Side-chain requirements of a minibinder against a FilR1 middle domain-containing protein

The target is a methanogenesis regulatory protein FilR1 middle domain-containing protein from Methanosarcinaceae, possibly represented here by a single domain. Its site is a largely helical surface where nonpolar side chains lie among charged ones. All structures and outcomes are computed, and none has been tested by experiment.

Target sequence: MQSELIDVVFRSQKRRDLLLLLGEEPRTMEDIKVLLDVSPTAILPQIKRLTDSNLVIQKNGSYELTDMGEQVFKKARALVDVLTLVEKDNYWIEHDLGGIPQYLLDKIGEIKDCNLVKADPSQIFEPNTELLEYFASSRYLMVFSSFYRPEFLPLYSKLGRLESEVSLIFTESVLEKFLYNYEKKIRRLATMDNTELCVCKDGVKIAELIVSDRGMMISLFDSQGRFYHEYMYCSEPQAISWARELFDFYESRALRVDGEKSLDSFICTPESGAFSESLLLSLH

Starting minibinder: MDLVDVERLMRENPKYQPYFFQLLMGIDEDDEDPELSIIRFLKDHGIDVEEFKSDYRDFLERRYGR

In silico complex, binder last:
């Protein structure tokens, strides 16, 4: 190993934990002992390595990061968070991240605590009632979907009436299917006070995104554009905030449906043909 | 009884929260008689209808009537 600073920052779990602790705020030795559950004899050599490297400084019995220590810590934390996310699950390596804007990729470590939820092959034909039930108590619900999920439509309507805030973004093809099968309910949903409906172009590289006060869920396509009914789920506030920013990114680029006349543009006449023929070929 | 206020009660009151999702998805506001559907739901789940009505009145007082 040719770089001493790489080893100082990354080789020791105790030094990484200490840098994280000091990155939050300055700490006394008593703080460090309690928060890391260590003895002075175990931690003092680690502190010395950080102070010898000018990443940490001691002032009046309190330890803090130097200005350069803060910069090193921020970059090291970002890298460790991404490595944690990737090591926990191959999902992020195996899926297309192209639907995530760069500023959210830059902080993708904020969702490091996400867990992969896979569809049970023995239950593939059952409605996802567990997901519906989980989000039924949401005070706000923000949904982006590239998939036609008619079983969720009653939930959107009912939450809007229960004074929950509901924000929906559907791709054009999904909205067309909803209008073909549930025109009256979609028109009602589009005019409710607590509900917003937007539409975006097909071809977006996010399969689904759900954000609520209870948690976040994201589903992506694999590198070949395939979807396996798997999603990454997290209820930590940092992950919810990250997911909300992703939803806001797509909402700002989407067309808001303000009333029934906006929806009329998605009902094809026989001369245009594409919408009606596509729905008939779906055989659903 | 108003379906939306029943749904609010079940969402907010721990006594009724175990039944909230089933009520929410099982009774449509477009039903011909939502109140009959609510009463049938209560009976089907072993919920005392008169006790529920009392809790419902208390809920309405707290939320709307002081």
């Amino acid at each position: 190993m040719q770089s001493e600073l790489i080893d100082v920052v990354f080789r020791s779990q105790k030094r990484r934990d200490l840098l994280l602790l000091l990155g939050e705020e300055p700490r006394t030795m008593e703080d460090i002992k309690v928060l890391l559950d260590v003895s002075p004899t175990a931690i003092l050599p680690q502190i010395k390595r950080l102070t010898d490297s000018n990443l940490v400084i001691q002032k009046n019995g309190s330890y803090e990061l130097t200005d350069m220590g803060e910069q090193v810590f921020k970059k090291a934390r970002a890298l460790v968070d991404v490595l944690t996310l990737v090591e926990k699950d191959n999902y992020w390596i195996e899926h297309d991240l192209g639907g995530i804007p760069q500023y959210l990729l830059d902080k993708i470590g904020e969702i490091k605590d996400c867990n992969l939820v896979k569809a049970d092959p023995s239950q593939i034909f059952e409605p996802n009632t567990e997901l519906l039930e989980y989000f039924a108590s949401s005070r706000y619900l923000m949904v982006f979907s590239s998939f036609y999920r008619p079983e969720f439509l009653p939930l959107y309507s009912k939450l809007g009436r229960l004074e929950s805030e509901v924000s929906l973004i559907f791709t054009e093809s999904v909205l067309e299917k909803f209008l073909y099968n549930y025109e009256k309910k979609i028109r009602r949903l589009a005019t409710m006070d607590n509900t917003e409906l937007c539409v975006c172009k097909d071809g977006v590289k996010i399969a689904e995104l759900i954000v609520s006060d209870r948690g976040m869920m994201i589903s992506l396509f694999d590198s070949q554009g395939r979807f396996y009914h798997e999603y990454m789920y997290c209820s930590e506030p940092q992950a919810i905030s990250w997911a909300r920013e992703l939803f806001d990114f797509y909402e700002s680029r989407a067309l808001r449906v303000d009333g029934e006349k906006s929806l009329d543009s998605f009902i094809c006449t026989p001369e245009s043909g594409a919408f009606s023929e596509s729905l008939l070929l779906s055989l659903h | 009884m108003d379906l939306v206020d029943v749904e609010r009660l079940m969402r907010e009151n721990p006594k009724y929260q175990p039944y909230f999702f089933q009520l929410l998805m099982g009774i449509d506001e477009d039903d011909e008689d939502p109140e009959l559907s609510i009463i049938r739901f209560l009976k089907d789940h072993g919920i005392d209808v008169e006790e529920f009505k009392s809790d419902y009145r208390d809920f309405l007082e707290r939320r709307y009537g002081r």

The binder has 66 residues, so positions numbered above 100 are always the target's. Each variant is built on the best design so far, the incumbent, and compared with it.

The first variant, F20I, replaces a phenylalanine in the binder's second helix that rests against target A136 and L162. Predicted binding is greatly reduced. No reliable complex emerges, perhaps because a shorter, branched side chain cannot span these residues as the ring does.

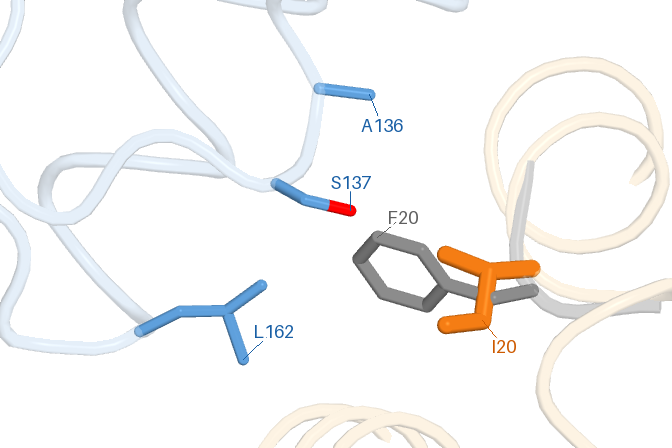
F20I overlaid on the earlier pose near A136, S137 and L162, with the old side chain gray, the new one orange and target residues blue. Only one of the repeated predictions is pictured each time, with dashes for its possible hydrogen bonds; the text counts only contacts that most of the models share.

V4N+R63I alters a first-helix valine that grazes R161 and L162, and a fourth-helix arginine that forms a salt bridge with E163. The pair underperforms in silico. Its placement is uncertain, and neither mutation can be singled out.

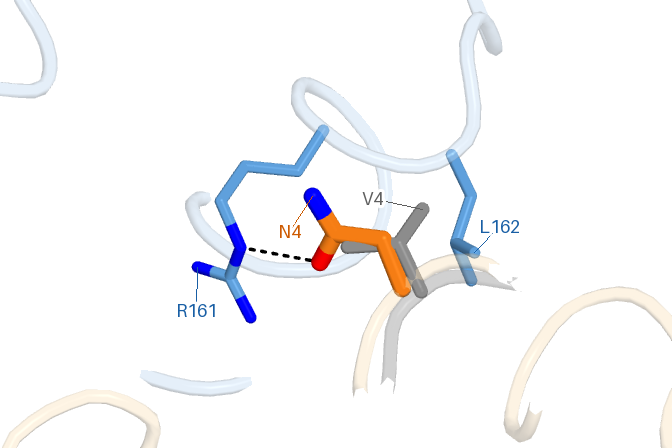
V4N beside target R161 and L162.

V4I+R63W changes the same two residues, again starting from the glancing valine and the bridge to E163. Predicted binding is improved, and this becomes the incumbent. I4 still only brushes R161 and L162, W63 has no persistent target contact, and binder R8 and D28 lose a hydrogen bond and a salt bridge, respectively. The contacts do not explain the gain.

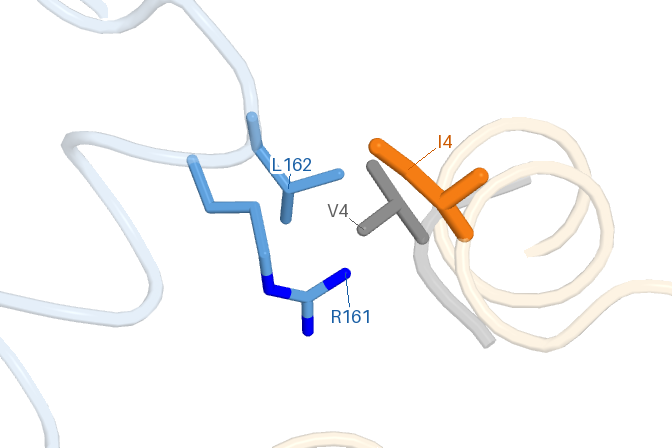
V4I beside target R161 and L162.

E7V removes a first-helix glutamate that now pairs with R161 and leans on L162. It is predicted to be harmful. Valine keeps the L162 contact, but binder F20 loses its own, and R11 loses hydrogen bonds to L162 and S164. Valine may offer too little packing to repay the lost salt bridge.

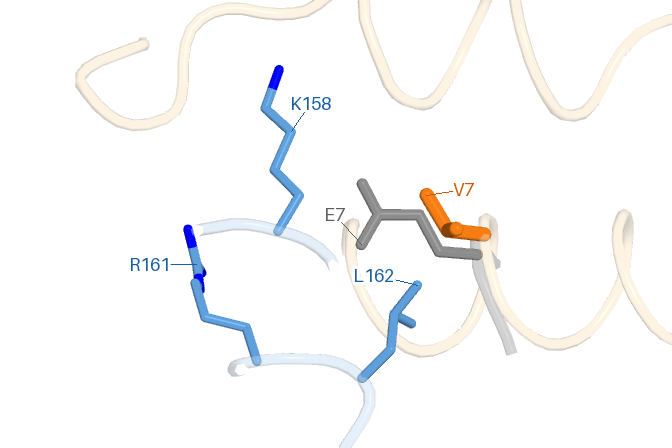
E7V with target K158, R161 and L162.

R11Y replaces a first-helix arginine that hydrogen-bonds to S164 and the backbones of S138 and L162. The variant is predicted to bind far worse. It finds no dependable pose, and a rigid ring plausibly fits poorly where a flexible polar chain lay.

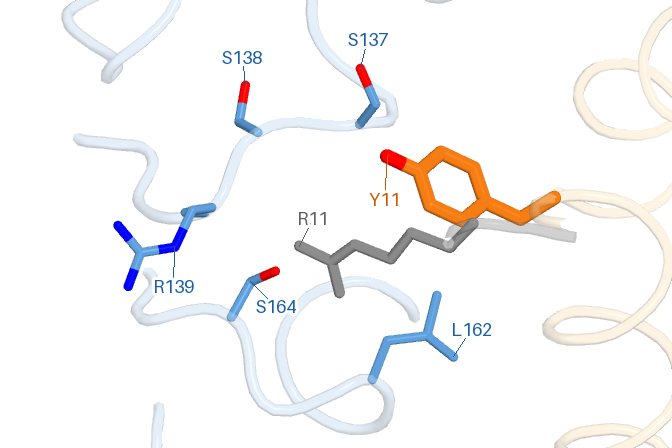
R11Y near target S137, S138, R139, L162 and S164.

I4V+F21W shortens the residue skimming R161 and L162 and enlarges a second-helix phenylalanine lying against L132, E133 and A136. It is markedly inferior by the score. The complex is no longer confidently modelled; tryptophan may crowd this patch, although it is not tested alone.

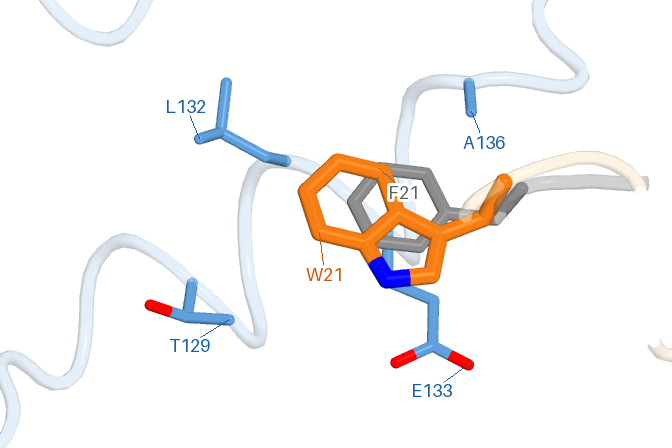
F21W against target T129, L132, E133 and A136.

E12D+W63R changes two residues that lack lasting target contacts. Predicted binding is reduced. D12 remains uninvolved, R63 only grazes E163, and binder R11 loses its bond to S164. These small shifts leave the cause unclear.

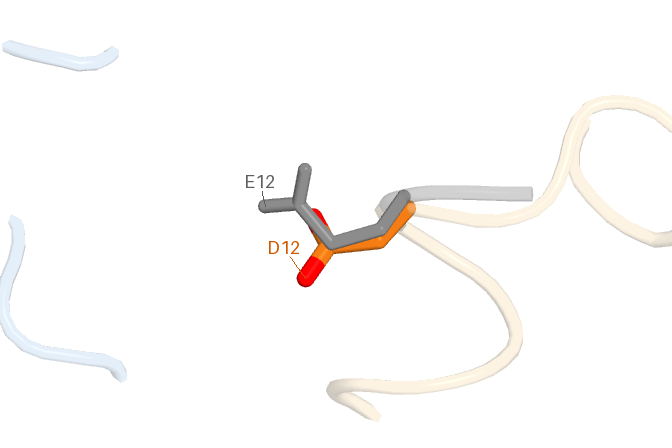
E12D, with no target residue close enough to be drawn.

F21K+D28G replaces the ring on L132, E133 and A136, along with a loop aspartate just touching K158. This variant underperforms badly in silico. No trustworthy pose results. A charge on a partly nonpolar patch and a looser loop are both possible causes.

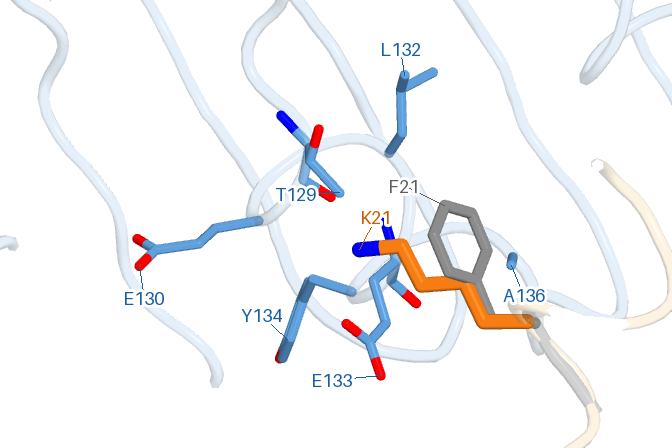
F21K overlaid on the earlier pose near target T129, L132, E133 and A136.

E7V+R8M removes the first helix's salt bridges, from E7 to R161 and from R8 to E163. It is predicted to bind worse. V7 and binder L24 contact L162, but M8 scarcely reaches it, while R11 loses hydrogen bonds and E29 its bridge to K158. Since E7V alone is also unfavorable, the cost of R8M is unknown.

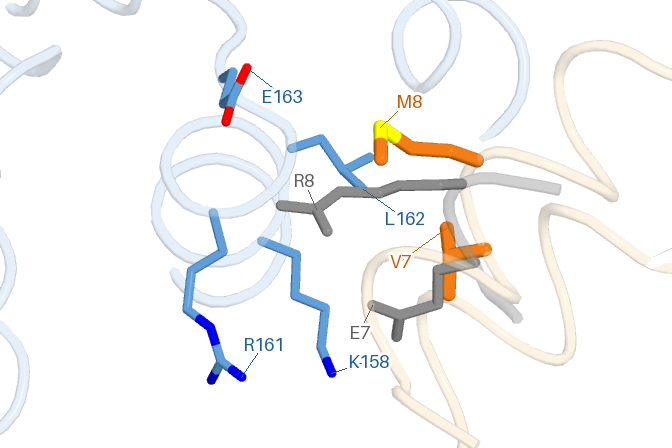
E7V+R8M with target K158, R161, L162 and E163.

E7L+L24M replaces that same glutamate and a second-helix leucine that rests on K158 and hydrogen-bonds to it through the backbone. The pair outperforms the incumbent in silico and is carried forward. L7 lies against L162, while M24 keeps the K158 interactions and extends to A136 and L159. Binder M25 gains L132, and D28 and D30 pair with K185, though R11 loses S164. Flexible methionine probably fills the nonpolar surface more fully, but the credit cannot be divided.

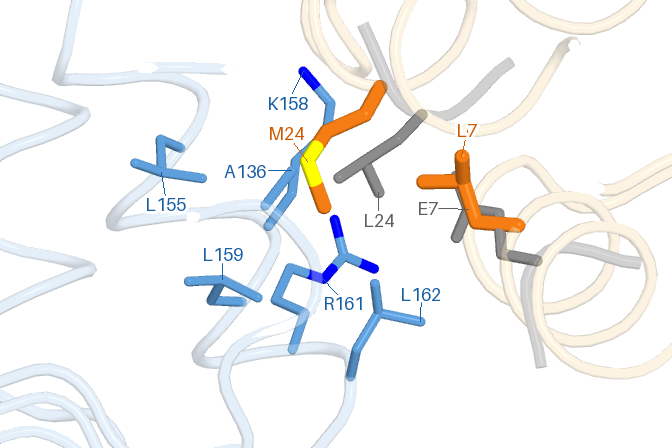
E7L+L24M among target A136, L155, K158, L159, R161 and L162.

L7I+F21L alters the leucine on L162 and the ring on L132, E133 and A136. Predicted binding is essentially unchanged, so the incumbent stays. I7 adds K158, L21 gives up A136, and neighboring contacts shift in both directions. Gains and losses may roughly cancel.

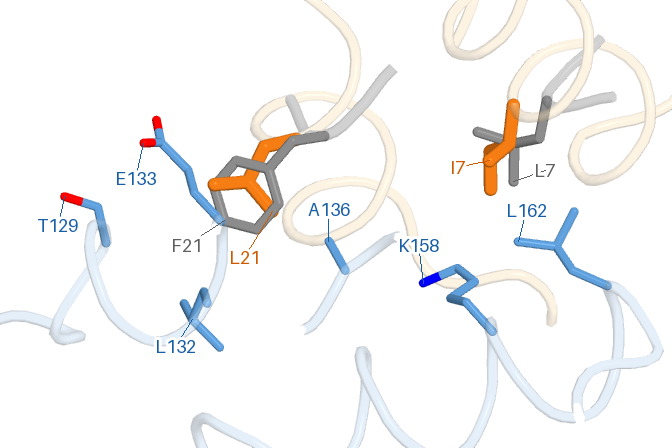
L7I+F21L with target T129, L132, E133, A136, K158 and L162.

R8E reverses the charge of the arginine paired with E163. The mutation is predicted to be harmful. E8 settles against L162 without the bridge, binder R11 approaches the like-charged R139, and D30 loses K185. The acidic E163 probably favors a positive partner.

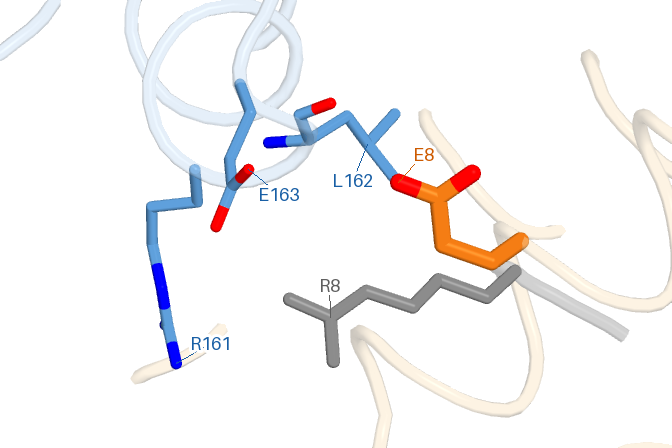
R8E near target R161, L162 and E163.

I4V trims an isoleucine that now rests on R161. It is predicted to be harmless but no better, and is not kept. Valine holds the same contact, although binder R11 loses its bond to the L162 backbone. This tolerance suggests, across different backgrounds, that the tryptophans mattered more in V4I+R63W and I4V+F21W.

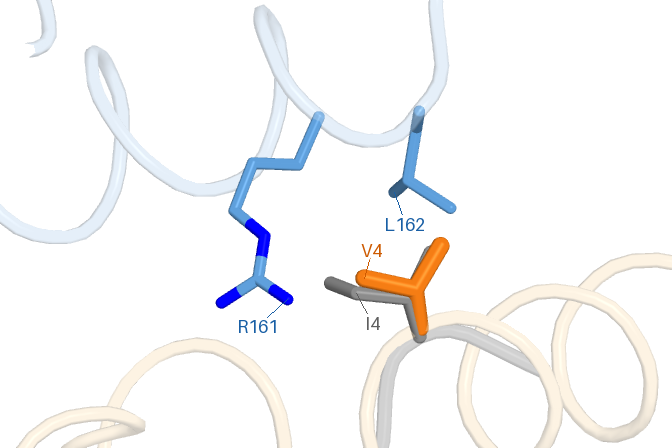
I4V beside target R161 and L162.

F20Y+F21A changes both second-helix rings, one on A136 and L162 and the other on L132, E133 and A136. The variant is inferior by the score. Y20 keeps its packing, reaches S137 and hydrogen-bonds to the A136 backbone, but A21 touches only E133. Binder M25 also loses P154, and E29 loses K158. Lost bulk at position 21 is a likely, though unisolated, cause.

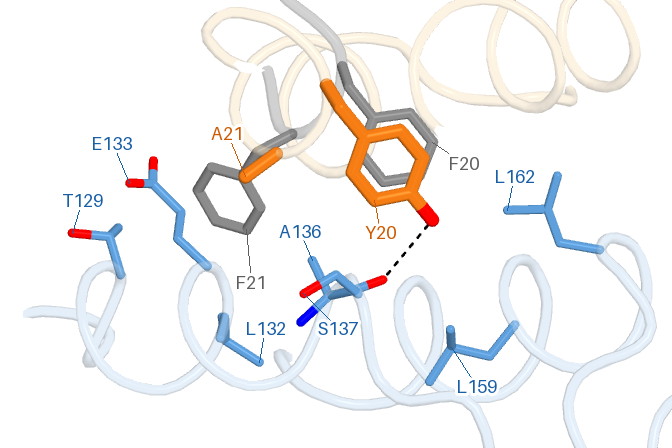
F20Y+F21A with target T129, L132, E133, A136, S137, L159 and L162.

E29D shortens a loop glutamate that bridges to K158 and R188. Predicted binding is improved, and the mutation is kept. D29 gives up R188 but pairs with K158 and R161, lies against K158 and hydrogen-bonds to S157. The shorter chain appears to place its charge more snugly among these residues.

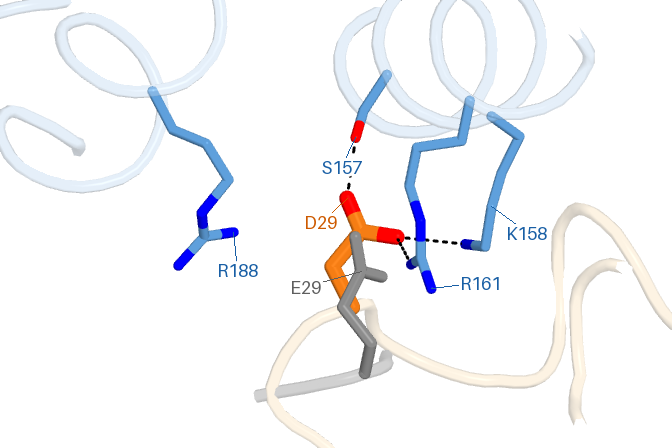
E29D among target S157, K158, R161 and R188.

This last variant is the best overall. It carries V4I+E7L+L24M+E29D+R63W, has a confidently modelled interface and is predicted to bind far better than the start.

Final minibinder: MDLIDVLRLMRENPKYQPYFFQLMMGIDDDDEDPELSIIRFLKDHGIDVEEFKSDYRDFLERWYGR

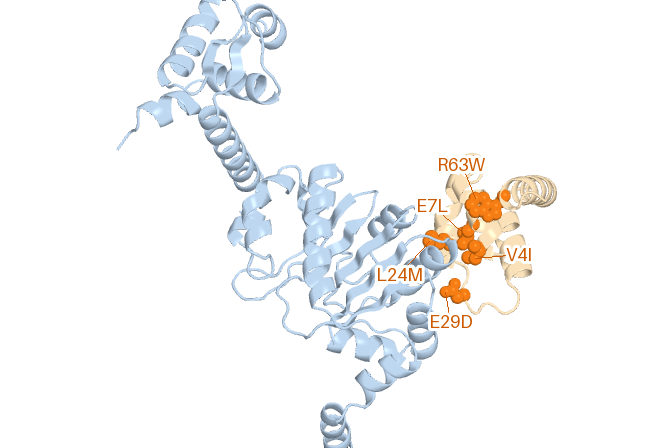
The final complex, with the target pale blue, the binder pale orange and side chains that differ from the start as orange spheres.

The predictions favor a nonpolar core with charged flanks. Binder F20, F21, M24 and M25 cover the surface around target L132, A136, L155, L159 and L162. Position 20 appears to need a ring, position 21 phenylalanine or perhaps leucine, and methionine at 24 does well alongside leucine at 7. Position 4 accepts valine or isoleucine. On the flanks, R8 complements E163, while the acidic loop D28, D29 and D30 meets K158, R161, K184, K185 and R188, with aspartate preferred to glutamate at 29. W63 is retained without an evident interface role, as is R11, whose hydrogen bonds fade in the later designs.

The same predictions argue against isoleucine at 20, tyrosine at 11, valine at 7 and glutamate at 8. Tryptophan, lysine and alanine at 21 also look unfavorable, though each appears only with a second mutation.